A nanobody against a bacterial DUF4258 domain

An isoleucine projects from a short helix of the target, a bacterial DUF4258 domain-containing protein, and offers its branched, nonpolar side chain to an approaching binder. Around it lie further helical residues, a proline-glycine loop and the edge of a strand. The binder is a nanobody, numbered sequentially along its chain and not by an antibody scheme. All structures and binding effects described here, however plausible, are computed and have not been measured.

Target sequence: MVRYIYLTNYIAKIIKKLYIDLVSPIDFKSTKLNRDEAKKLISKIMTFFPGNIYFSRHSIQELRNDSLSTIDALNLLKSHDSKIHDEGELINGSFRYRLETSNILLVVAFREDGKGLTVITAWDKRKRTGEKT

Starting binder sequence: QVQLVESGGGSVQAGGSLRLSCAASGSTFSSLAFGWYRQAPGKQRELVAAILSGGSTWYADFVKGRFTISRDNAKNTVYLQMNSLKPEDTAVYYCKAADPENVFSLDGYGYWGQGTQVTVSS

The two are predicted to dock like this:
């Protein structure tokens, strides 16, 4: 009896995952991801949906202020050396994630279908370290 | 207002080369970013390469060094040099002109050409 219970639980987990993937997809705008999940989703978007990268007006202004381009942001999004700083933070109804290298930080939010992202803000960390504040 | 006309598509065997052109009409060419997108049958349109007004370039991972985007501001023309073509590269190729914030998204505001067919046979 106990052995069959364990087997049925394992099969049930597989079936539940397949069912969730087919019928009720995750809303990536409102679902909190951990560091690993967020990094993997960014990689999926950059590989399979590179035409679904959005920039807020604020992020464009912040990039320009630091003499960075939207291409610098895209290169960070593709970088294997980039790290998600923390798990997602809920701001204004969407989870936001900090992606960074030693020099540049991006804040991103995922589109609800997980097939796109918006760069919310960006800056050169060397120019905005706060060492003088 | 900007109008875009793609040309240079056609049929080629795998390993061959093609050069696509996107001729732009309008006085704002030098201030615009440009992107080449492609759409294969049954697939979503996808970004291939982009070039900003300052000349910085970006390429999708599947390009793997085979394509080069360039611009000639004197001729109001953007190019995509495609080398080492594979059957997977078969698609309609579209030129998009937009501001830097809109060139990396399908539904961002911008101007589209009509597309040019590229067919790569094995």
């Amino acid at each position: 009896m106990v052995r069959y219970i364990y087997l049925t639980n394992y099969i049930a987990k597989i079936i539940k995952k397949l069912y969730i993937d087919l019928v009720s997809p995750i809303d990536f705008k409102s679902t909190k991801l951990n560091r690993d999940e967020a990094k993997k989703l960014i990689s999926k978007i950059m590989t399979f949906f590179p035409g679904n990268i959005y920039f807020s007006r604020h992020s464009i202004q912040e990039l320009r202020n630091d003499s960075l381009s939207t291409i610098d942001a895209l290169n960070l999004l593709k970088s294997h050396d980039s790290k998600i700083h923390d798990e997602g933070e809920l701001i204004n109804g969407s989870f936001r994630y900090r992606l960074e290298t030693s020099n540049i930080l991006l804040v991103v939010a995922f589109r609800e279908d997980g097939k796109g992202l918006t760069v919310i803000t960006a800056w050169d960390k060397r120019k905005r370290t706060g060492e003088k504040t | 207002q900007v109008q875009l006309v793609e040309s240079g598509g056609g049929s080629v065997q795998a390993g061959g080369s093609l050069r696509l052109s996107c001729a732009a009409s309008g006085s704002t060419f030098s201030s615009l970013a440009f992107g080449w997108y492609r759409q294969a049958p049954g697939k979503q349109r996808e970004l291939v390469a982009a070039i900003l007004s300052g000349g910085s370039t970006w390429y999708a991972d599947f390009v793997k060094g085979r394509f080069t985007i360039s611009r000639d501001n004197a001729k109001n023309t953007v190019y995509l040099q495609m080398n080492s073509l594979k059957p997977e590269d078969t698609a309609v190729y579209y030129c998009k002109a937009a501001d830097p914030e809109n060139v990396f998204s399908l539904d961002g505001y911008g101007y589209w050409g009509q597309g040019t067919q590229v067919t790569v046979s094995s």

In the starting model, the target's Ile71 lies against the binder's CDR2 residues Leu52 and Trp58. The tryptophan also covers target Pro50, Leu74 and Lys78, and that lysine forms a salt bridge with framework Asp61. In CDR3, Phe104 and Leu106 make backbone hydrogen bonds to target Ile53 and Gly51, respectively. Each trial edits the working design, the best binder up to that point.

Trial 1. If Leu52Ser goes ahead, the working design is predicted to remain the better binder. This CDR2 leucine rests on target Ile71, a natural pairing of aliphatic side chains. Serine is smaller and polar, so the loss may reflect reduced hydrophobic burial, although the variant has no reliable pose in which to check this.

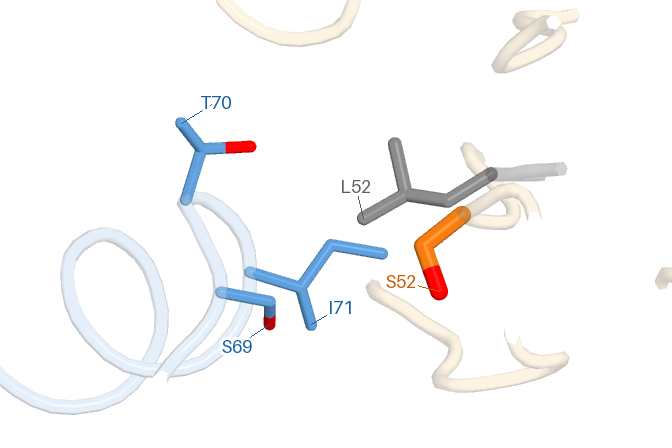
Leu52Ser beside target Ser69, Thr70 and Ile71, with the old side chain in gray, the new one in orange and the target's residues in blue. Only one of the repeated predictions is pictured each time, with dashes for its possible hydrogen bonds; the description keeps to bonds found in a majority of the models.

Trial 2. In the models, Trp58Phe appears to compromise binding severely. The CDR2 tryptophan spans target Pro50, Ile71, Leu74 and Lys78. Phenylalanine remains aromatic but offers less surface, perhaps too little in this setting; the variant cannot be placed with confidence.

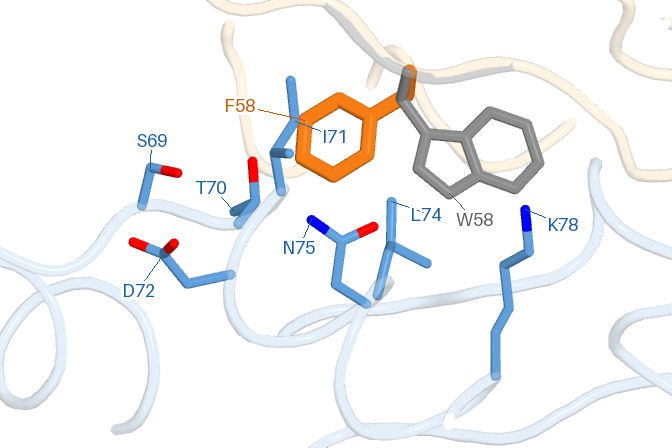
Trp58Phe, superimposed on the earlier pose, near target Ile71, Leu74, Asn75 and Lys78.

Trial 3. Leu52Thr + Phe104Leu + Ser105Leu is predicted to make the nanobody bind much worse. These edits alter the CDR2 contact with target Ile71, the CDR3 ring lying on Thr70 and Leu74, and the serine against Tyr54. No dependable pose emerges, and the loss cannot be assigned to any one edit. The starting sequence remains the working design.

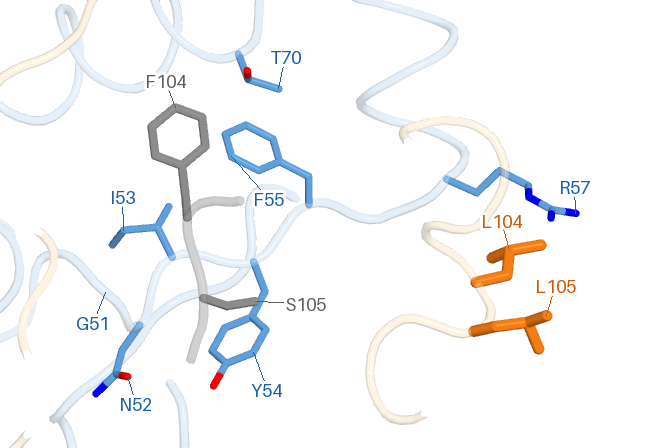
Phe104Leu and Ser105Leu, superimposed on the earlier pose, near target Ile53, Tyr54, Phe55 and Thr70.

Trial 4. Were the binder to take on Leu52Ser + Trp58Phe + Leu106Glu, the expected result would be a large improvement in binding. The pose shifts. Ser52 still meets target Ile71, now joined by Ala50, while Phe58 leaves Ile71 and reaches Met46, retaining Pro50, Leu74 and Lys78. In CDR3, residue 106 exchanges its backbone bond to target Gly51 for one to Phe55 and lies along Tyr54, Phe55 and Ser56. Binder Thr57 gains a backbone bond to target Asn75, and Leu47 reaches Gly51. Lost are the bond from Phe104 to target Ile53, the hydrogen bond from Asp107 to Tyr54 and the packing of Ser105 on that tyrosine. Two of these edits were harmful alone, so the gain plausibly depends on the combination and its new pose. All three enter the working design.

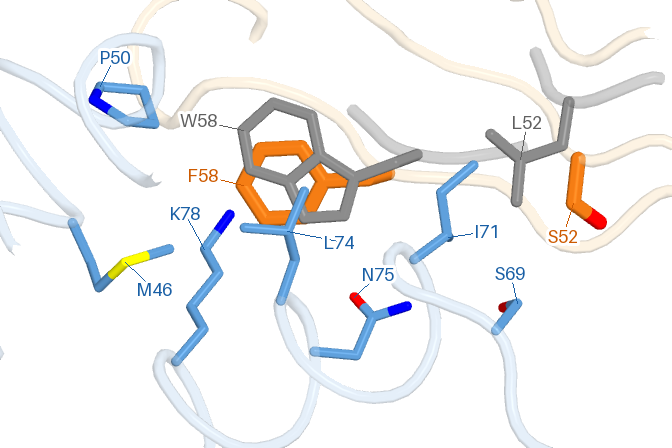
Trp58Phe and Leu52Ser among target Met46, Pro50, Ile71, Leu74 and Lys78.

Trial 5. Tyr59Ser + Asp99Asn + Glu106Tyr is predicted to be weaker than the working design. Residue 59 keeps its backbone bond to target Lys78, and residue 99 loses only a marginal contact with Arg64. CDR3, however, slides: Tyr106 bonds to target Gly51 instead of Phe55, and Phe104 leaves the Phe55 backbone for Asn52 and Ile53. Binder Ser56 gains contact with Ile71 as Ala50 loses it. This return toward the starting strand pairing may explain the loss, though no edit is isolated.

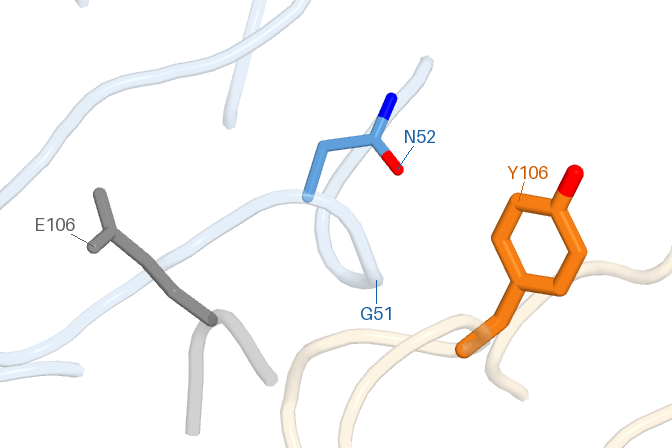
Glu106Tyr near target Gly51 and Asn52, with the old binder superimposed on the new pose.

Trial 6. Put simply, Pro100Lys is predicted to make the binder hold the target more tightly. The CDR3 proline only grazes target Thr70, the lysine has no persistent contact, and binder Asp61 stops packing against Thr47. These contacts do not explain the gain, which might come from freeing the loop backbone of proline's constraint. Lys100 is carried forward.

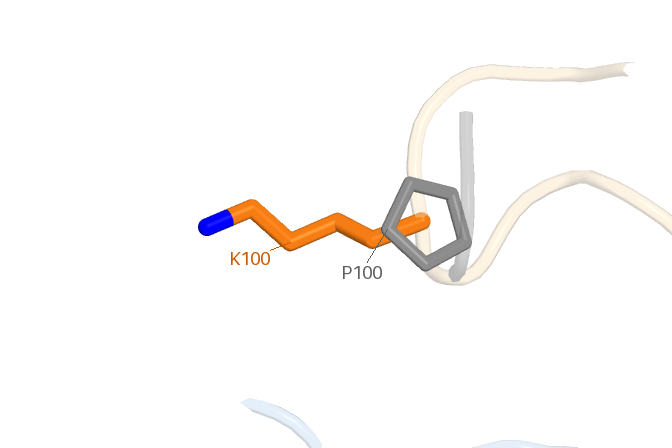
Pro100Lys, with no target residue close enough to be drawn.

Trial 7. If Val103Phe goes ahead, the working design is expected to be outperformed. The CDR3 valine brushes target Thr70 and Ile71, and the phenylalanine only brushes Thr70, but neighbouring Phe104 now packs against that threonine. The larger ring may therefore help indirectly, by seating its neighbour. Phe103 joins the working design.

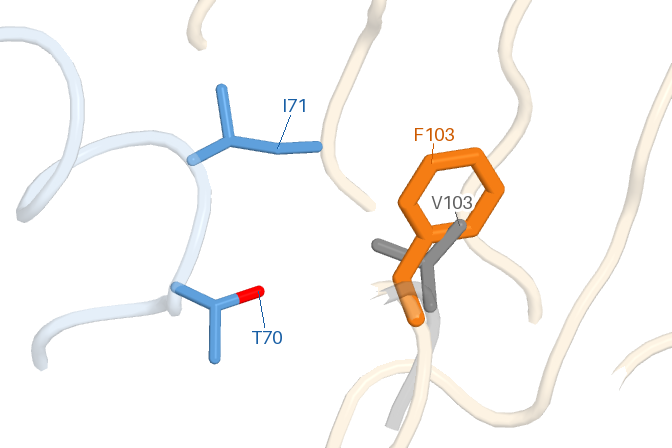
Val103Phe beside target Thr70 and Ile71.

Trial 8. By computation, Ser52Met + Ser56Asp + Phe103Tyr appears to compromise binding severely, and leaves no trustworthy pose. Methionine adds length beside target Ile71, tyrosine adds a hydroxyl near Thr70, and aspartate replaces a CDR2 serine that hydrogen-bonds to target Asp72. Crowding and repulsion between carboxylates are both plausible, but cannot be separated.

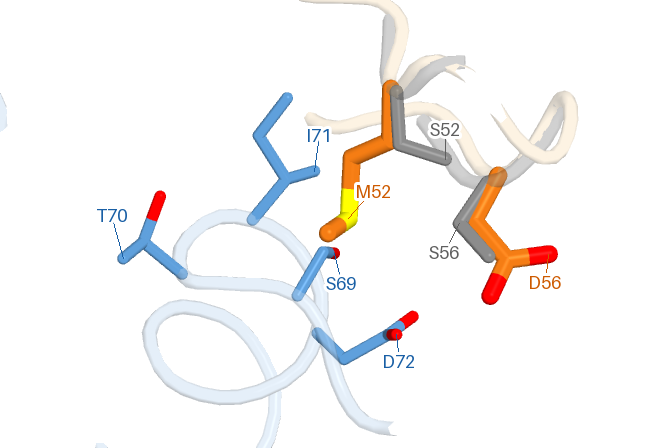
Ser52Met and Ser56Asp, superimposed on the earlier pose, near target Ser69, Thr70, Ile71 and Asp72.

Trial 9. Glu101Asp is predicted to make the nanobody bind about as well as before. The CDR3 glutamate lies against target Arg64 and forms a salt bridge with it, and aspartate does both despite being one carbon shorter. The working design keeps Glu101.

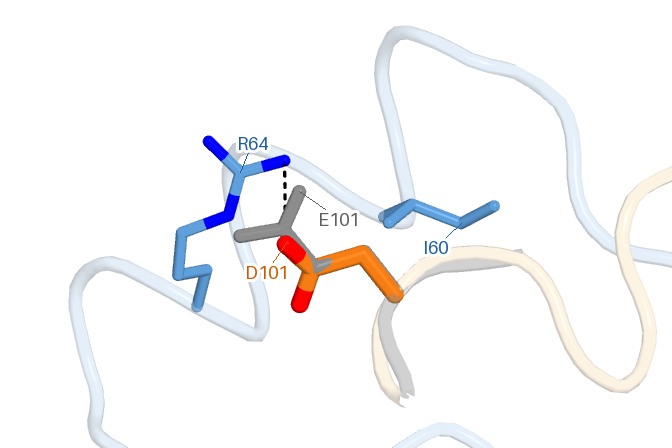
Glu101Asp beside target Ile60 and Arg64.

Trial 10. Were the binder to take on Glu101Gly, the expected result would be essentially no change in binding. Glycine gives up the salt bridge and only skims target Ile60, Arg64 and Thr70. The ion pair thus seems to contribute little, as is common where water competes for both charges. The edit is not retained.

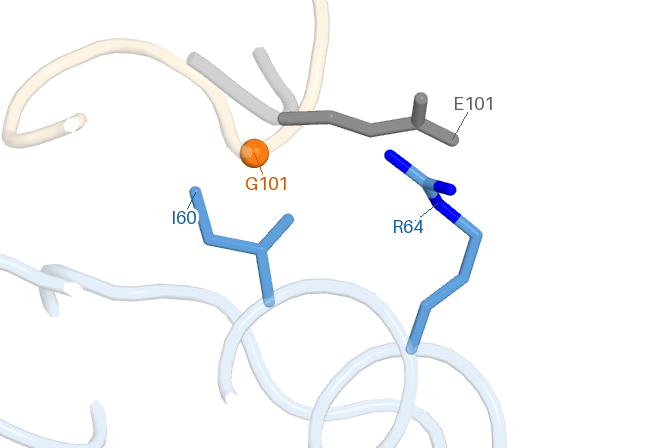
Glu101Gly beside target Ile60 and Arg64.

Trial 11. Set against the working design, Glu106Ala is computed to be roughly equivalent. Alanine loses the packing on target Phe55 and Ser56 but preserves the backbone bond to Phe55. This suggests that the main chain matters more here than the carboxylate. Glu106 stays.

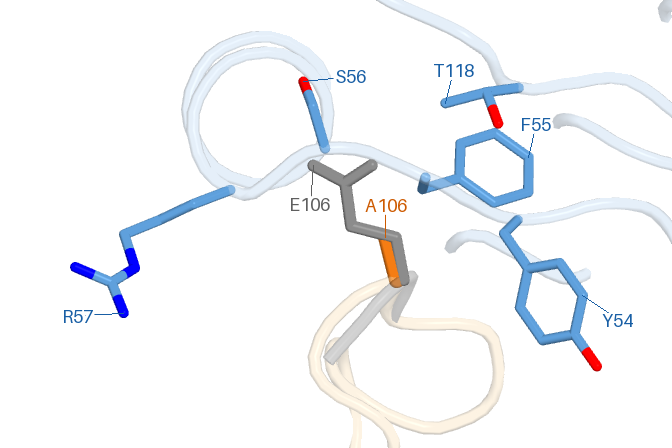
Glu106Ala beside target Tyr54, Phe55, Ser56 and Arg57.

Trial 12. In short, Phe58Val is predicted to make the binder hold the target far less tightly. The ring reaches target Met46, Pro50, Leu74 and Lys78, whereas valine retains only Leu74. Hydrophobicity alone seems insufficient: a short, branched side chain cannot span this broad patch.

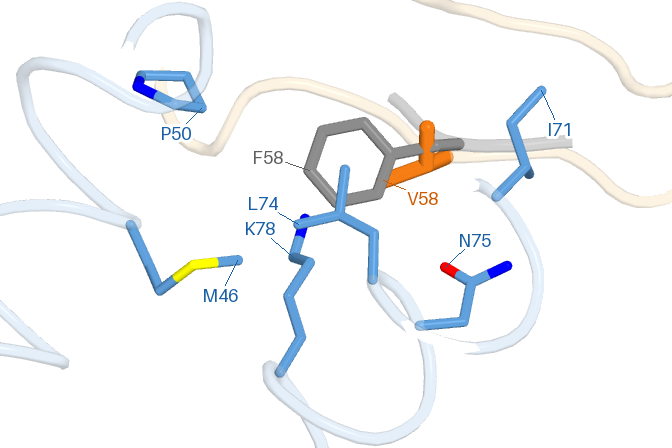
Phe58Val among target Met46, Pro50, Leu74 and Lys78.

Trial 13. If Ala50Tyr + Phe104Leu + Ser105Trp goes ahead, the working design is expected to remain by far the better binder. Large rings replace a CDR2 alanine against target Ile71 and a CDR3 serine that skirts Tyr54, Phe55 and Ile60. Leucine meanwhile replaces the ring that contacts target Phe55, Thr70, Ile71 and Leu74. With no reliable pose, crowding and lost packing both remain possible causes.

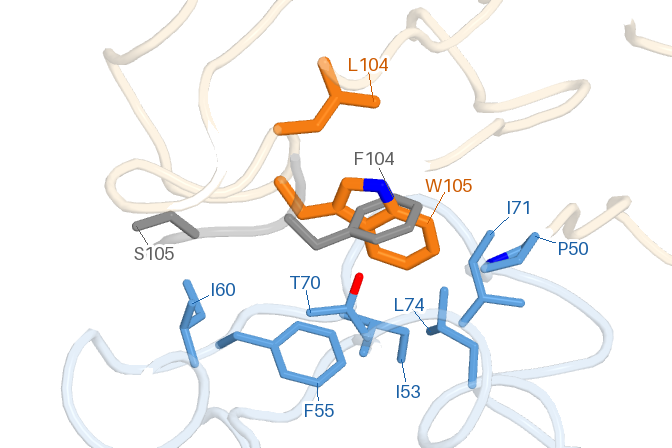
Phe104Leu and Ser105Trp near target Phe55, Ile60, Thr70, Ile71 and Leu74.

Trial 14. In the models, Ser52Thr + Phe58Trp + Glu106Gly appears to compromise binding greatly, and the variant's placement is uncertain. Threonine adds a methyl beside target Ile71, tryptophan enlarges the ring near Met46 and Leu74, and glycine may loosen the backbone paired with Phe55. Although tryptophan served in the starting pose, the shifted one may have less room for it; this trial cannot settle the question.

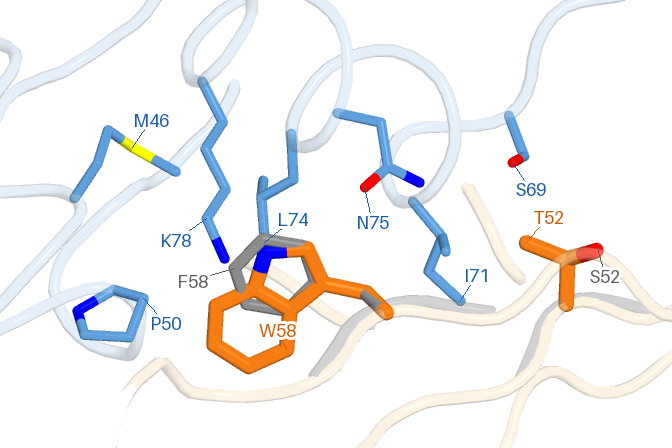
Phe58Trp and Ser52Thr, superimposed on the earlier pose, near target Met46, Pro50, Ile71 and Leu74.

Trial 15. Ser52Phe + Gly54Arg + Phe58Trp is predicted to make the nanobody bind much worse. All three edits enlarge CDR2: at the contact with target Ile71, at a glycine with no lasting target contact, and over the Leu74 patch. No credible pose results. Excess bulk is a reasonable inference, as is a distorted loop once its glycine is replaced.

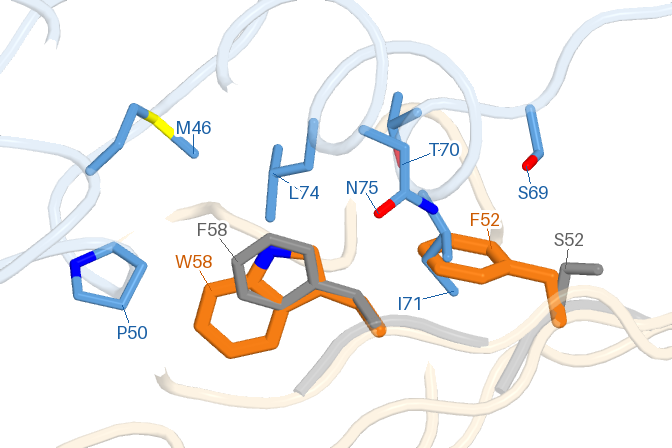
Phe58Trp and Ser52Phe, superimposed on the earlier pose, near target Pro50, Thr70, Ile71 and Leu74.

Trial 16. Were the binder to take on Ala50Leu, the expected result would be a loss of binding. Leucine still contacts target Ile71, but binder Glu106 loses its backbone bond to Phe55 and its packing on target Phe55 and Ser56. Extra volume against the helix probably displaces the binder enough to pull this part of CDR3 off the strand.

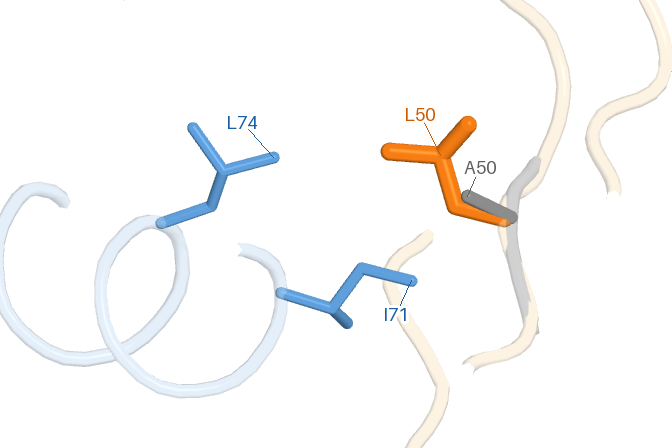
Ala50Leu beside target Ile71 and Leu74.

Trial 17. Compared with the working design, Ser56Ala is predicted to be about equivalent. Alanine lacks the hydroxyl for the hydrogen bond to target Asp72 and only grazes Ile71 and Asp72. The bond therefore seems dispensable, though the working design keeps its serine.

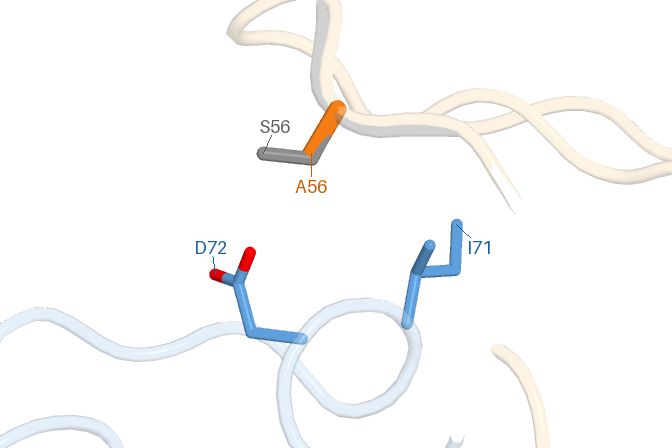
Ser56Ala beside target Ile71 and Asp72.

The best design overall is that of trial 7, carrying Leu52Ser + Trp58Phe + Pro100Lys + Val103Phe + Leu106Glu. It is predicted to bind far better than the start, with a confidently modelled interface.

Final binder sequence: QVQLVESGGGSVQAGGSLRLSCAASGSTFSSLAFGWYRQAPGKQRELVAAISSGGSTFYADFVKGRFTISRDNAKNTVYLQMNSLKPEDTAVYYCKAADKENFFSEDGYGYWGQGTQVTVSS

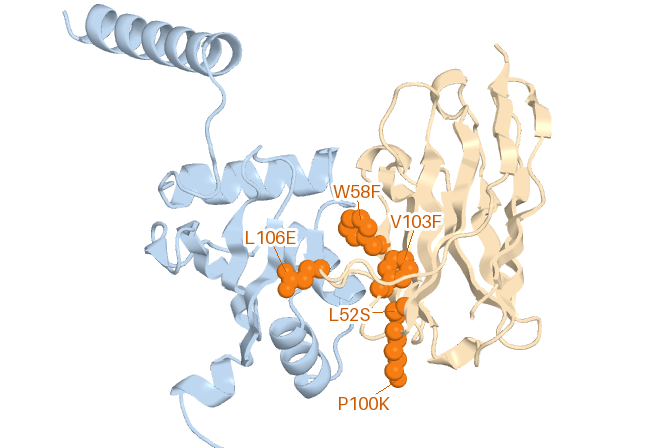
The whole final complex, with the target in pale blue, the binder in pale orange and the side chains that differ from the start as orange spheres.

The predictions favor a binder that covers the target's hydrophobic helical surface while pairing with the adjacent strand. In the final pose, position 58 calls for an aromatic ring, best represented by phenylalanine, across target Met46, Pro50, Leu74 and Lys78. Small residues at 50 and 52 accommodate Ile71, although serine at 52 and phenylalanine at 58 are favored only as part of the combination that shifts the pose. Phe104 links helix and strand and is worth preserving, though it is never tested alone. The backbones of 104 and 106 should meet target Phe55, with either glutamate or alanine acceptable at 106. Lysine at 100 and phenylalanine at 103 are favored despite little direct contact.

Among the polar contacts, binder Thr57 and Tyr59 make backbone bonds to target Asn75 and Lys78, while Asp61 and Asp107 form salt bridges with Lys78 and Arg57; their individual worth is untested. The bonds to target Arg64 and Asp72 can each be given up at little predicted cost. The models argue against shrinking residue 58 to valine, adding bulk beside Ile71, and making edits that draw CDR3 away from the target's Phe55.